Designing an antibody Fv against Wag31

How does an antibody grip a surface where charged and greasy groups sit side by side? This site on Wag31, a cell wall synthesis protein from Mycobacteriaceae, mixes aspartates, arginines and leucines across helices and a loop carrying a histidine. A binder has to cover the nonpolar parts while compensating any polar group it takes out of water. All the structures and changes in binding described here come from computation, and none has been measured.

The target sequence is: MTAEDVRSTEFSKPPLGKRGYDKKSVDDFLALVARRLDGRGHLGPDDVRTIVFPKPPMFQRGYDEDEVDRLLDAVVATLER

The starting Fv, numbered sequentially along each chain, is: VH: QVQLVQSGAEVKKPGASVKVSCKAFGYTFTSHFIHWVRQAPGQGLEWVGWIDPKSGETNYAQKFQGRVTMTRDTSISTAYMELSRLRSDDTAVYYCARRTIYGIALGIWGQGTMVTVSS VL: DIQMTQSPSSVSASVGDRVTIACRASESIYLYLNWYQQRPGKAPQLLIYANSNLQSGVPSRFSGSGSGTDFTLTINSLQPEDFATYYCQQGFSSPLTFGGGTKLEIK

Computed backbone of the complex, before any changes:
């Protein structure tokens, strides 16, 4: 997985009845992930495993949690190689 | 208790080398990068580099490239920073630090190791 | 490299005062700005991580705000134990870089 793979990933809205992860929080963290994948960061695999995203502001829907989680799992696998 | 414990103060002459140790307690040593930060007397904080204890991968600030070597011994949960060809302006307190469990900030610091370089 | 410019370099204040310390990055660091407190003779201690999150055990009179390039540490109702040096630090890109520090002194 490369920094460009991370930058180009788009996420769906969560299923009906779920709020998902806050978009800004995810976008900011993925910028940090991309920096690490470009070799200019300090993020380790445990940092990615333990990140917690807040719910979006009231009356807003965020990113689909499963899609974000799957991307982060791929990042962890890449950082552990 | 998560803790980093560093080796004692060192006095060195210009041209010598110093090796500072940082022993980790209370967590899985290989799970988190160890950062090294120094502070000259009366001065601010300067990042030296990091080591990934799992892989041994390192990343050094350009200023120290060629003079610093970071290593670790996973069997005793200890990281090391060696600085060679010492100069008087290398006189500083050297800290090891680990990122917090919240990810991106240096939340756990060793007590510091004073390295004095004088002729 | 991302340069961190911290201001003021020192401030003189009284117990009970409100103090604001500024930190500016030479390029966007998103929210990845951390604040540290250092008392004389001690290692730095993390106060605020990722712009606005208080580290465990840090009093609520400390707060962080900002984004991108401009960040602020605010201390409301200063206490005697708050007289120390404060550093900002970007955690976005290697090399990690610190501001020059702000020494907070009792008036």
């Amino acid at each position: 997985m490369t920094a460009e793979d991370v930058r180009s990933t788009e996420f769906s809205k969560p299923p009906l009845g779920k709020r998902g992860y806050d978009k800004k929080s995810v976008d900011d963290f993925l910028a940090l992930v991309a920096r690490r994948l470009d070799g200019r960061g300090h993020l380790g695999p445990d940092d990615v495993r333990t990140i917690v995203f807040p719910k979006p502001p009231m009356f807003q829907r965020g990113y689909d949690e499963d899609e974000v989680d799957r991307l982060l799992d791929a990042v962890v696998a890449t950082l552990e190689r | 208790q998560v803790q980093l414990v560093q080796s004692g103060a060192e006095v060195k002459k210009p041209g010598a080398s110093v090796k500072v140790s940082c022993k980790a307690f209370g967590y899985t040593f290989t799970s988190h990068f160890i950062h090294w930060v120094r502070q000259a007397p009366g001065q601010g904080l300067e990042w030296v580099g990091w080591i990934d204890p799992k892989s041994g991968e390192t990343n050094y600030a350009q200023k120290f490239q060629g003079r610093v070597t970071m290593t670790r011994d996973t069997s005793i949960s200890t990281a090391y920073m060696e600085l060679s060809r010492l100069r008087s302006d290398d006189t500083a307190v050297y800290y090891c630090a680990r990122r917090t469990i919240y990810g991106i900030a240096l939340g756990i610091w060793g007590q510091g190791t004073m390295v004095t370089v004088s002729s | 490299d991302i340069q961190m410019t911290q201001s003021p370099s020192s401030v003189s204040a009284s117990v009970g005062d409100r103090v604001t310390i500024a930190c500016r990055a030479s390029e966007s660091i998103y929210l990845y700005l951390n604040w540290y407190q250092q008392r004389p003779g001690k290692a730095p201690q993390l106060l605020i991580y990722a712009n606005s999150n208080l580290q465990s055990g840090v009093p609520s009179r400390f707060s962080g705000s900002g984004s991108g390039t401009d960040f602020t540490l605010t201390i409301n109702s200063l206490q005697p134990e708050d007289f120390a040096t404060y550093y900002c630090q970007q955690g976005f890109s290697s090399p990690l870089t610190f501001g020059g520090g702000t020494k907070l002194e009792i008036k």

Each variant is compared with the parent sequence, meaning the best design so far.

We begin with Y to L at light-chain position 32, and predicted binding is greatly reduced. This CDR-L1 tyrosine lies against target D28 and L32 and hydrogen-bonds to the backbone of D28 and F29. The variant cannot be placed reliably, plausibly because leucine lacks both the hydroxyl and the broad ring.

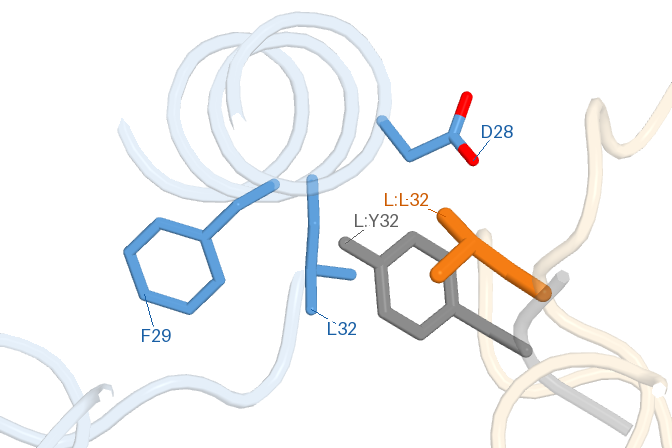
Light-chain Y to L at position 32 beside target D28, F29 and L32, with the old side chain gray, the new orange and the target blue. These views use one predicted model apiece and draw its polar contacts as dashes; some don't hold up in repeat predictions, and the text doesn't count them.

With F to K at light-chain position 92, predicted binding falls sharply. The CDR-L3 phenylalanine covers target A31, L32 and R35. Lysine yields no dependable complex, and probably fits poorly on a nonpolar patch beside another positive charge.

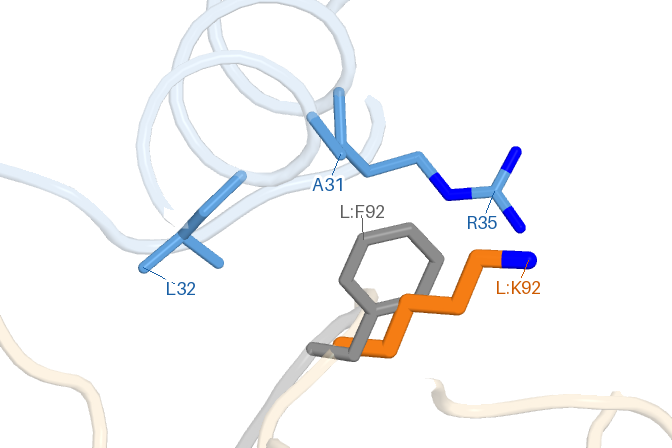
Light-chain F to K at position 92, overlaid on the parent pose, with target A31, L32 and R35.

Changing F to D at heavy-chain position 33 also greatly reduces predicted binding. The CDR-H1 ring rests on target H42, L43 and G44. The variant's placement is uncertain, but aspartate would cover less of that loop and be costly to bury.

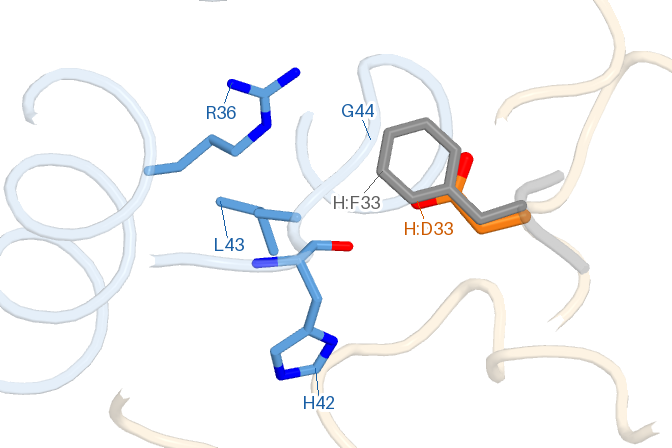
Heavy-chain F to D at position 33, overlaid on the parent pose, with target R36, H42, L43 and G44.

Next comes E to Y at light-chain position 27, where predicted binding is much reduced. The glutamate forms a salt bridge with target R35, which neutral tyrosine cannot replace. That may be why no convincing complex emerges.

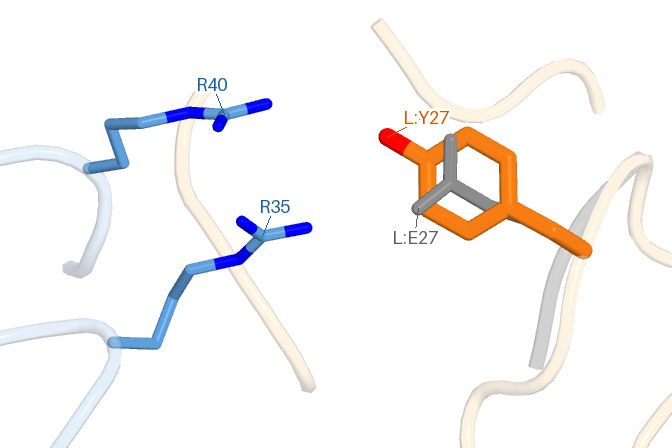
Light-chain E to Y at position 27, overlaid on the parent pose, with target R35 and R40.

The mutation L to K at light-chain position 31 improves predicted binding and enters the parent sequence. Leucine sits against target D28, whereas lysine only grazes it. With no salt bridge evident, the gain may come from removing a greasy group beside a carboxylate.

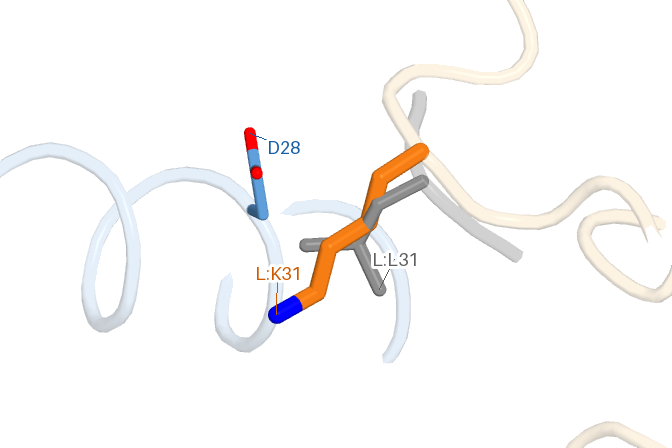
Light-chain L to K at position 31, with target D28.

For G to I at heavy-chain position 103, predicted binding is greatly reduced. This CDR-H3 glycine hydrogen-bonds through its backbone to target H42. A branched side chain may crowd that approach or reshape the loop, though the variant's structure is too uncertain to tell.

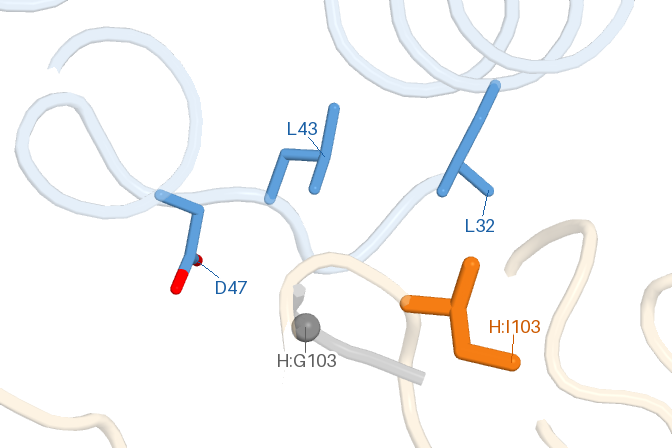
Heavy-chain G to I at position 103, overlaid on the parent pose, with target L32, L43 and D47.

Changing K to S at light-chain position 31 leaves predicted binding essentially unchanged. Serine replaces a glancing contact with a hydrogen bond to target D28, without evident benefit, so lysine stays.

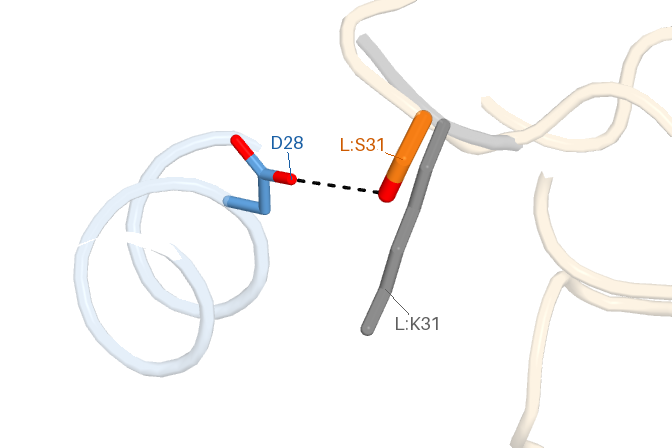
Light-chain K to S at position 31, with target D28.

With S to T at light-chain position 94, predicted binding is improved. Both residues touch target R40 and share a backbone-to-backbone hydrogen bond with it. Threonine adds another bond to that backbone and contact with target G41, so its methyl group may help seat CDR-L3 against the loop. This mutation is carried forward.

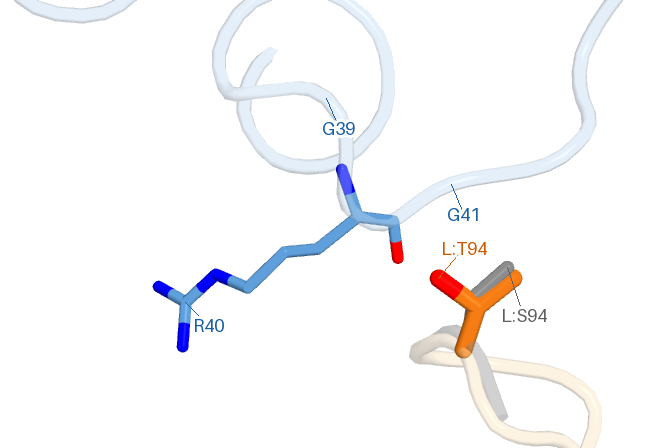
Light-chain S to T at position 94, with target G39, R40 and G41.

Now take G to R at light-chain position 91, which reduces predicted binding severely. The glycine backbone hydrogen-bonds to target H42. No trustworthy arrangement is found with arginine, which probably needs more room than this spot offers.

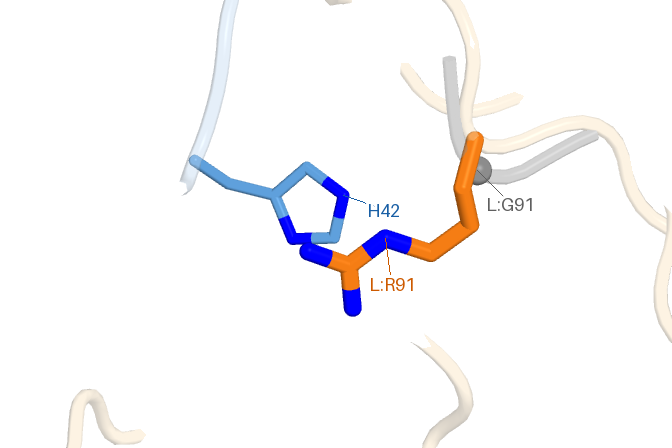
Light-chain G to R at position 91, overlaid on the parent pose, with target H42.

After S to D at light-chain position 93, predicted binding is about unchanged. Serine's hydrogen bonds to target R35 and the R40 backbone give way to salt bridges with both arginines. However, light-chain T94 loses its hold on target R40 and bonds to the G41 backbone instead. Gains and losses may cancel, and serine stays.

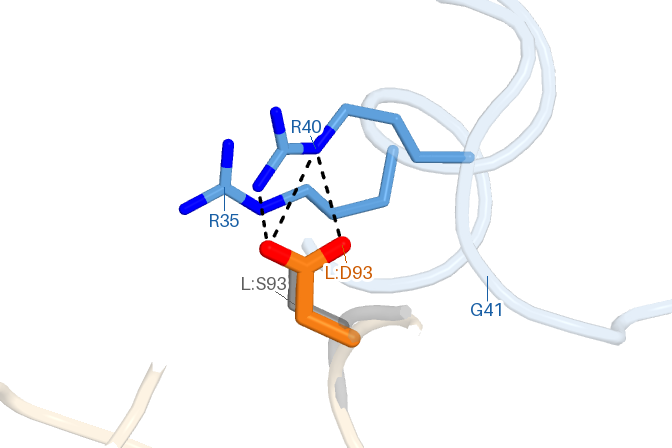
Light-chain S to D at position 93, with target R35, R40 and G41.

We return to K to S at light-chain position 31, now alongside light-chain T94, and predicted binding is improved. Serine again hydrogen-bonds to target D28, while light-chain S93 loses some contact with target R35. These contacts do not explain why the outcome differs this time. The variant becomes the parent sequence.

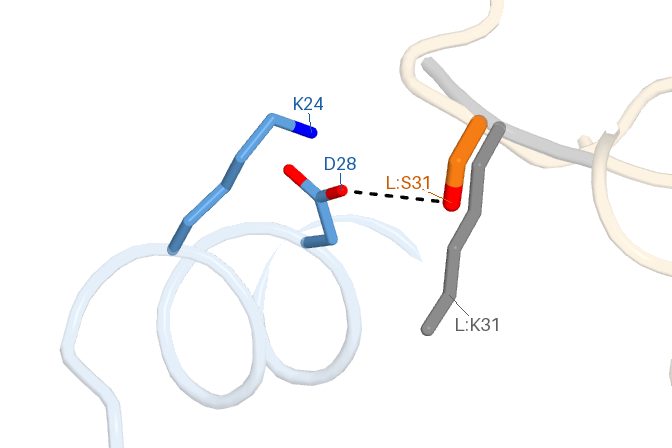
Light-chain K to S at position 31, with target K24 and D28.

The mutation I to K at heavy-chain position 104 greatly reduces predicted binding. Isoleucine only brushes target L32 and H42, yet the lysine variant cannot be positioned with confidence. Those contacts explain little; a charge may disturb CDR-H3 or be hard to bury here.

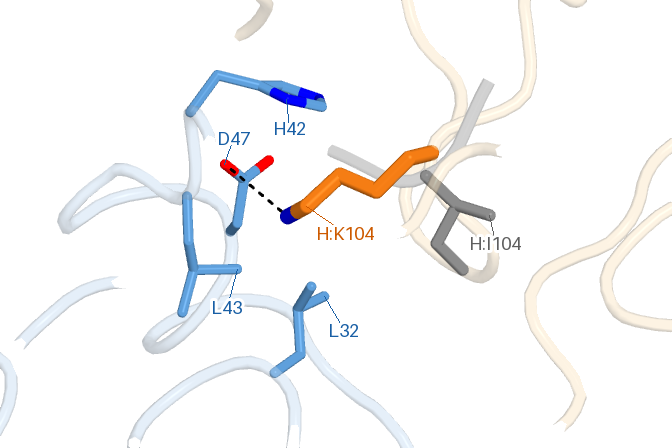
Heavy-chain I to K at position 104, with target L32, H42, L43 and D47.

For R to L at heavy-chain position 99, predicted binding is improved. Arginine touches target H42, bonds to its backbone and forms a salt bridge with target D47. Leucine keeps only the packing, while heavy-chain W50 gains contact with target R36. Perhaps arginine's polar interactions do not repay the cost of burying its charge. Leucine joins the parent sequence.

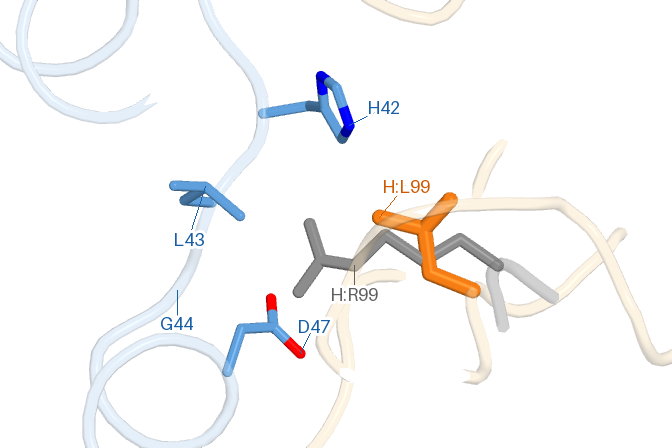
Heavy-chain R to L at position 99, with target H42, L43, G44 and D47.

On this parent sequence, S to D at light-chain position 93 reduces predicted binding and is dropped. Serine here simply rests against target R35. Aspartate again pairs with target R35 and R40, and light-chain T94 again trades its R40 contacts for a bond to G41. That trade may be the cost, though why it now weighs more is unclear.

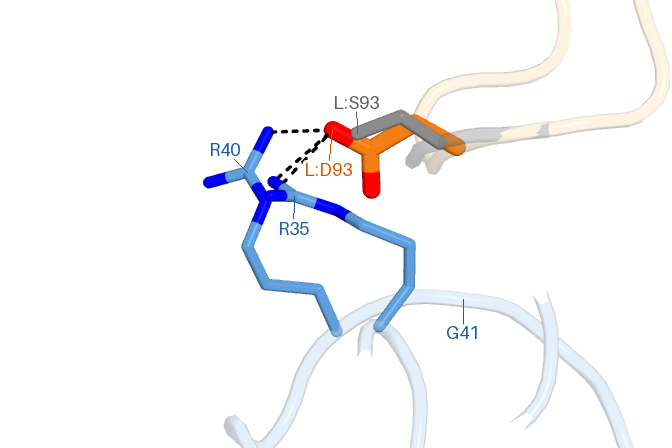
Light-chain S to D at position 93, with target R35, R40 and G41.

Changing E to I at heavy-chain position 57 leaves predicted binding about the same. A CDR-H2 salt bridge to target R36 disappears, as does heavy-chain W50's contact with that arginine, and isoleucine finds no lasting partner. The bridge appears dispensable, but the mutation is not adopted.

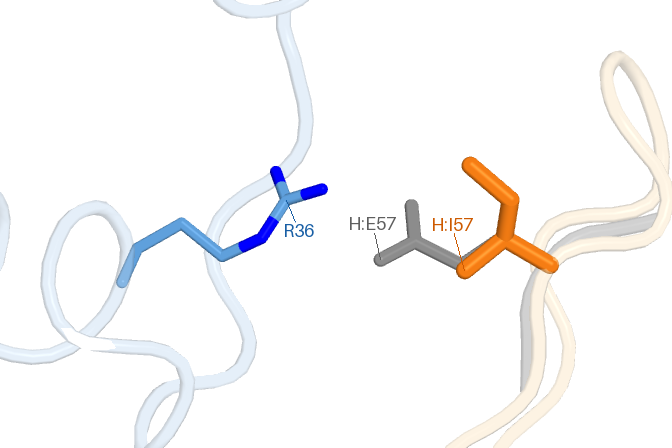
Heavy-chain E to I at position 57, with target R36.

With L to Q at heavy-chain position 99, predicted binding is effectively unchanged. Packing against target H42 gives way to hydrogen bonds with H42 and D47. Heavy-chain Y102 also gains a backbone bond to target D47 and loses contact with V52. Leucine stays, and glutamine's similar showing fits the idea that neutrality matters here.

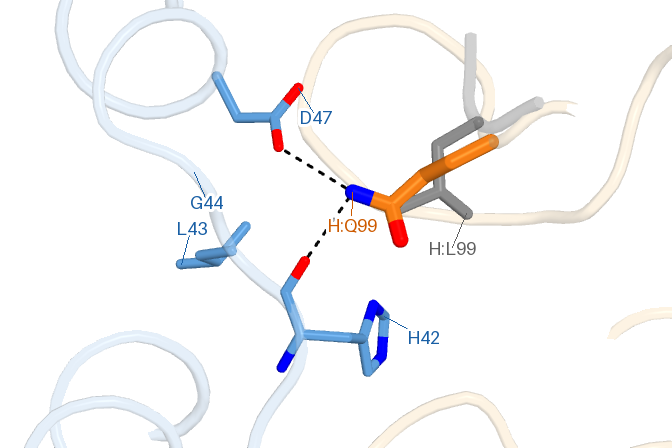
Heavy-chain L to Q at position 99, with target H42, L43, G44 and D47.

For Y to R at heavy-chain position 102, predicted binding is again about unchanged. Tyrosine lies across target T50, I51 and V52, while arginine makes no persistent contact, suggesting that this patch contributes little. Tyrosine is retained.

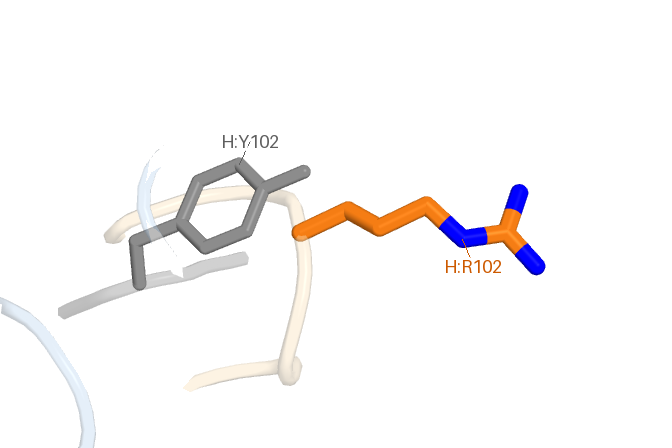
Heavy-chain Y to R at position 102, with the parent overlaid on the variant's pose and no target residue near enough to draw.

The best design overall carries L to S at light-chain position 31, S to T at light-chain position 94 and R to L at heavy-chain position 99. Its predicted binding is greatly improved over the start, and its interface is modelled with confidence.

Its sequence is: VH: QVQLVQSGAEVKKPGASVKVSCKAFGYTFTSHFIHWVRQAPGQGLEWVGWIDPKSGETNYAQKFQGRVTMTRDTSISTAYMELSRLRSDDTAVYYCARLTIYGIALGIWGQGTMVTVSS VL: DIQMTQSPSSVSASVGDRVTIACRASESIYSYLNWYQQRPGKAPQLLIYANSNLQSGVPSRFSGSGSGTDFTLTINSLQPEDFATYYCQQGFSTPLTFGGGTKLEIK

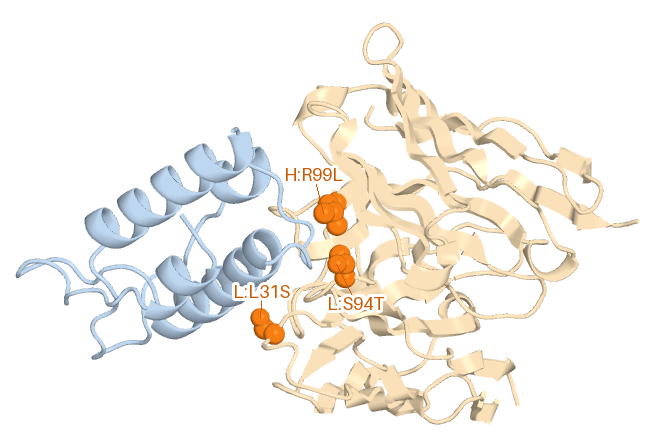
The final complex, with the target pale blue, the binder pale orange and side chains that differ from the start as orange spheres.

So what does this target want? The predictions favor aromatic rings at light-chain positions 32 and 92, against the target helix from D28 to R35, and at heavy-chain position 33, against the target's H42 loop. They favor glutamate at light-chain position 27 for target R35, and glycines at light-chain position 91 and heavy-chain position 103, whose backbones reach target H42. They also prefer a small polar residue at light-chain position 31, threonine at light-chain position 94, and neutral leucine or glutamine at heavy-chain position 99.

Heavy-chain positions 57 and 102 look more forgiving. The predictions argue against bulk at those glycines, charges replacing the rings at light-chain position 92 and heavy-chain position 33, lysine at heavy-chain position 104, and new salt bridges that cost a neighbor its hold on the target backbone.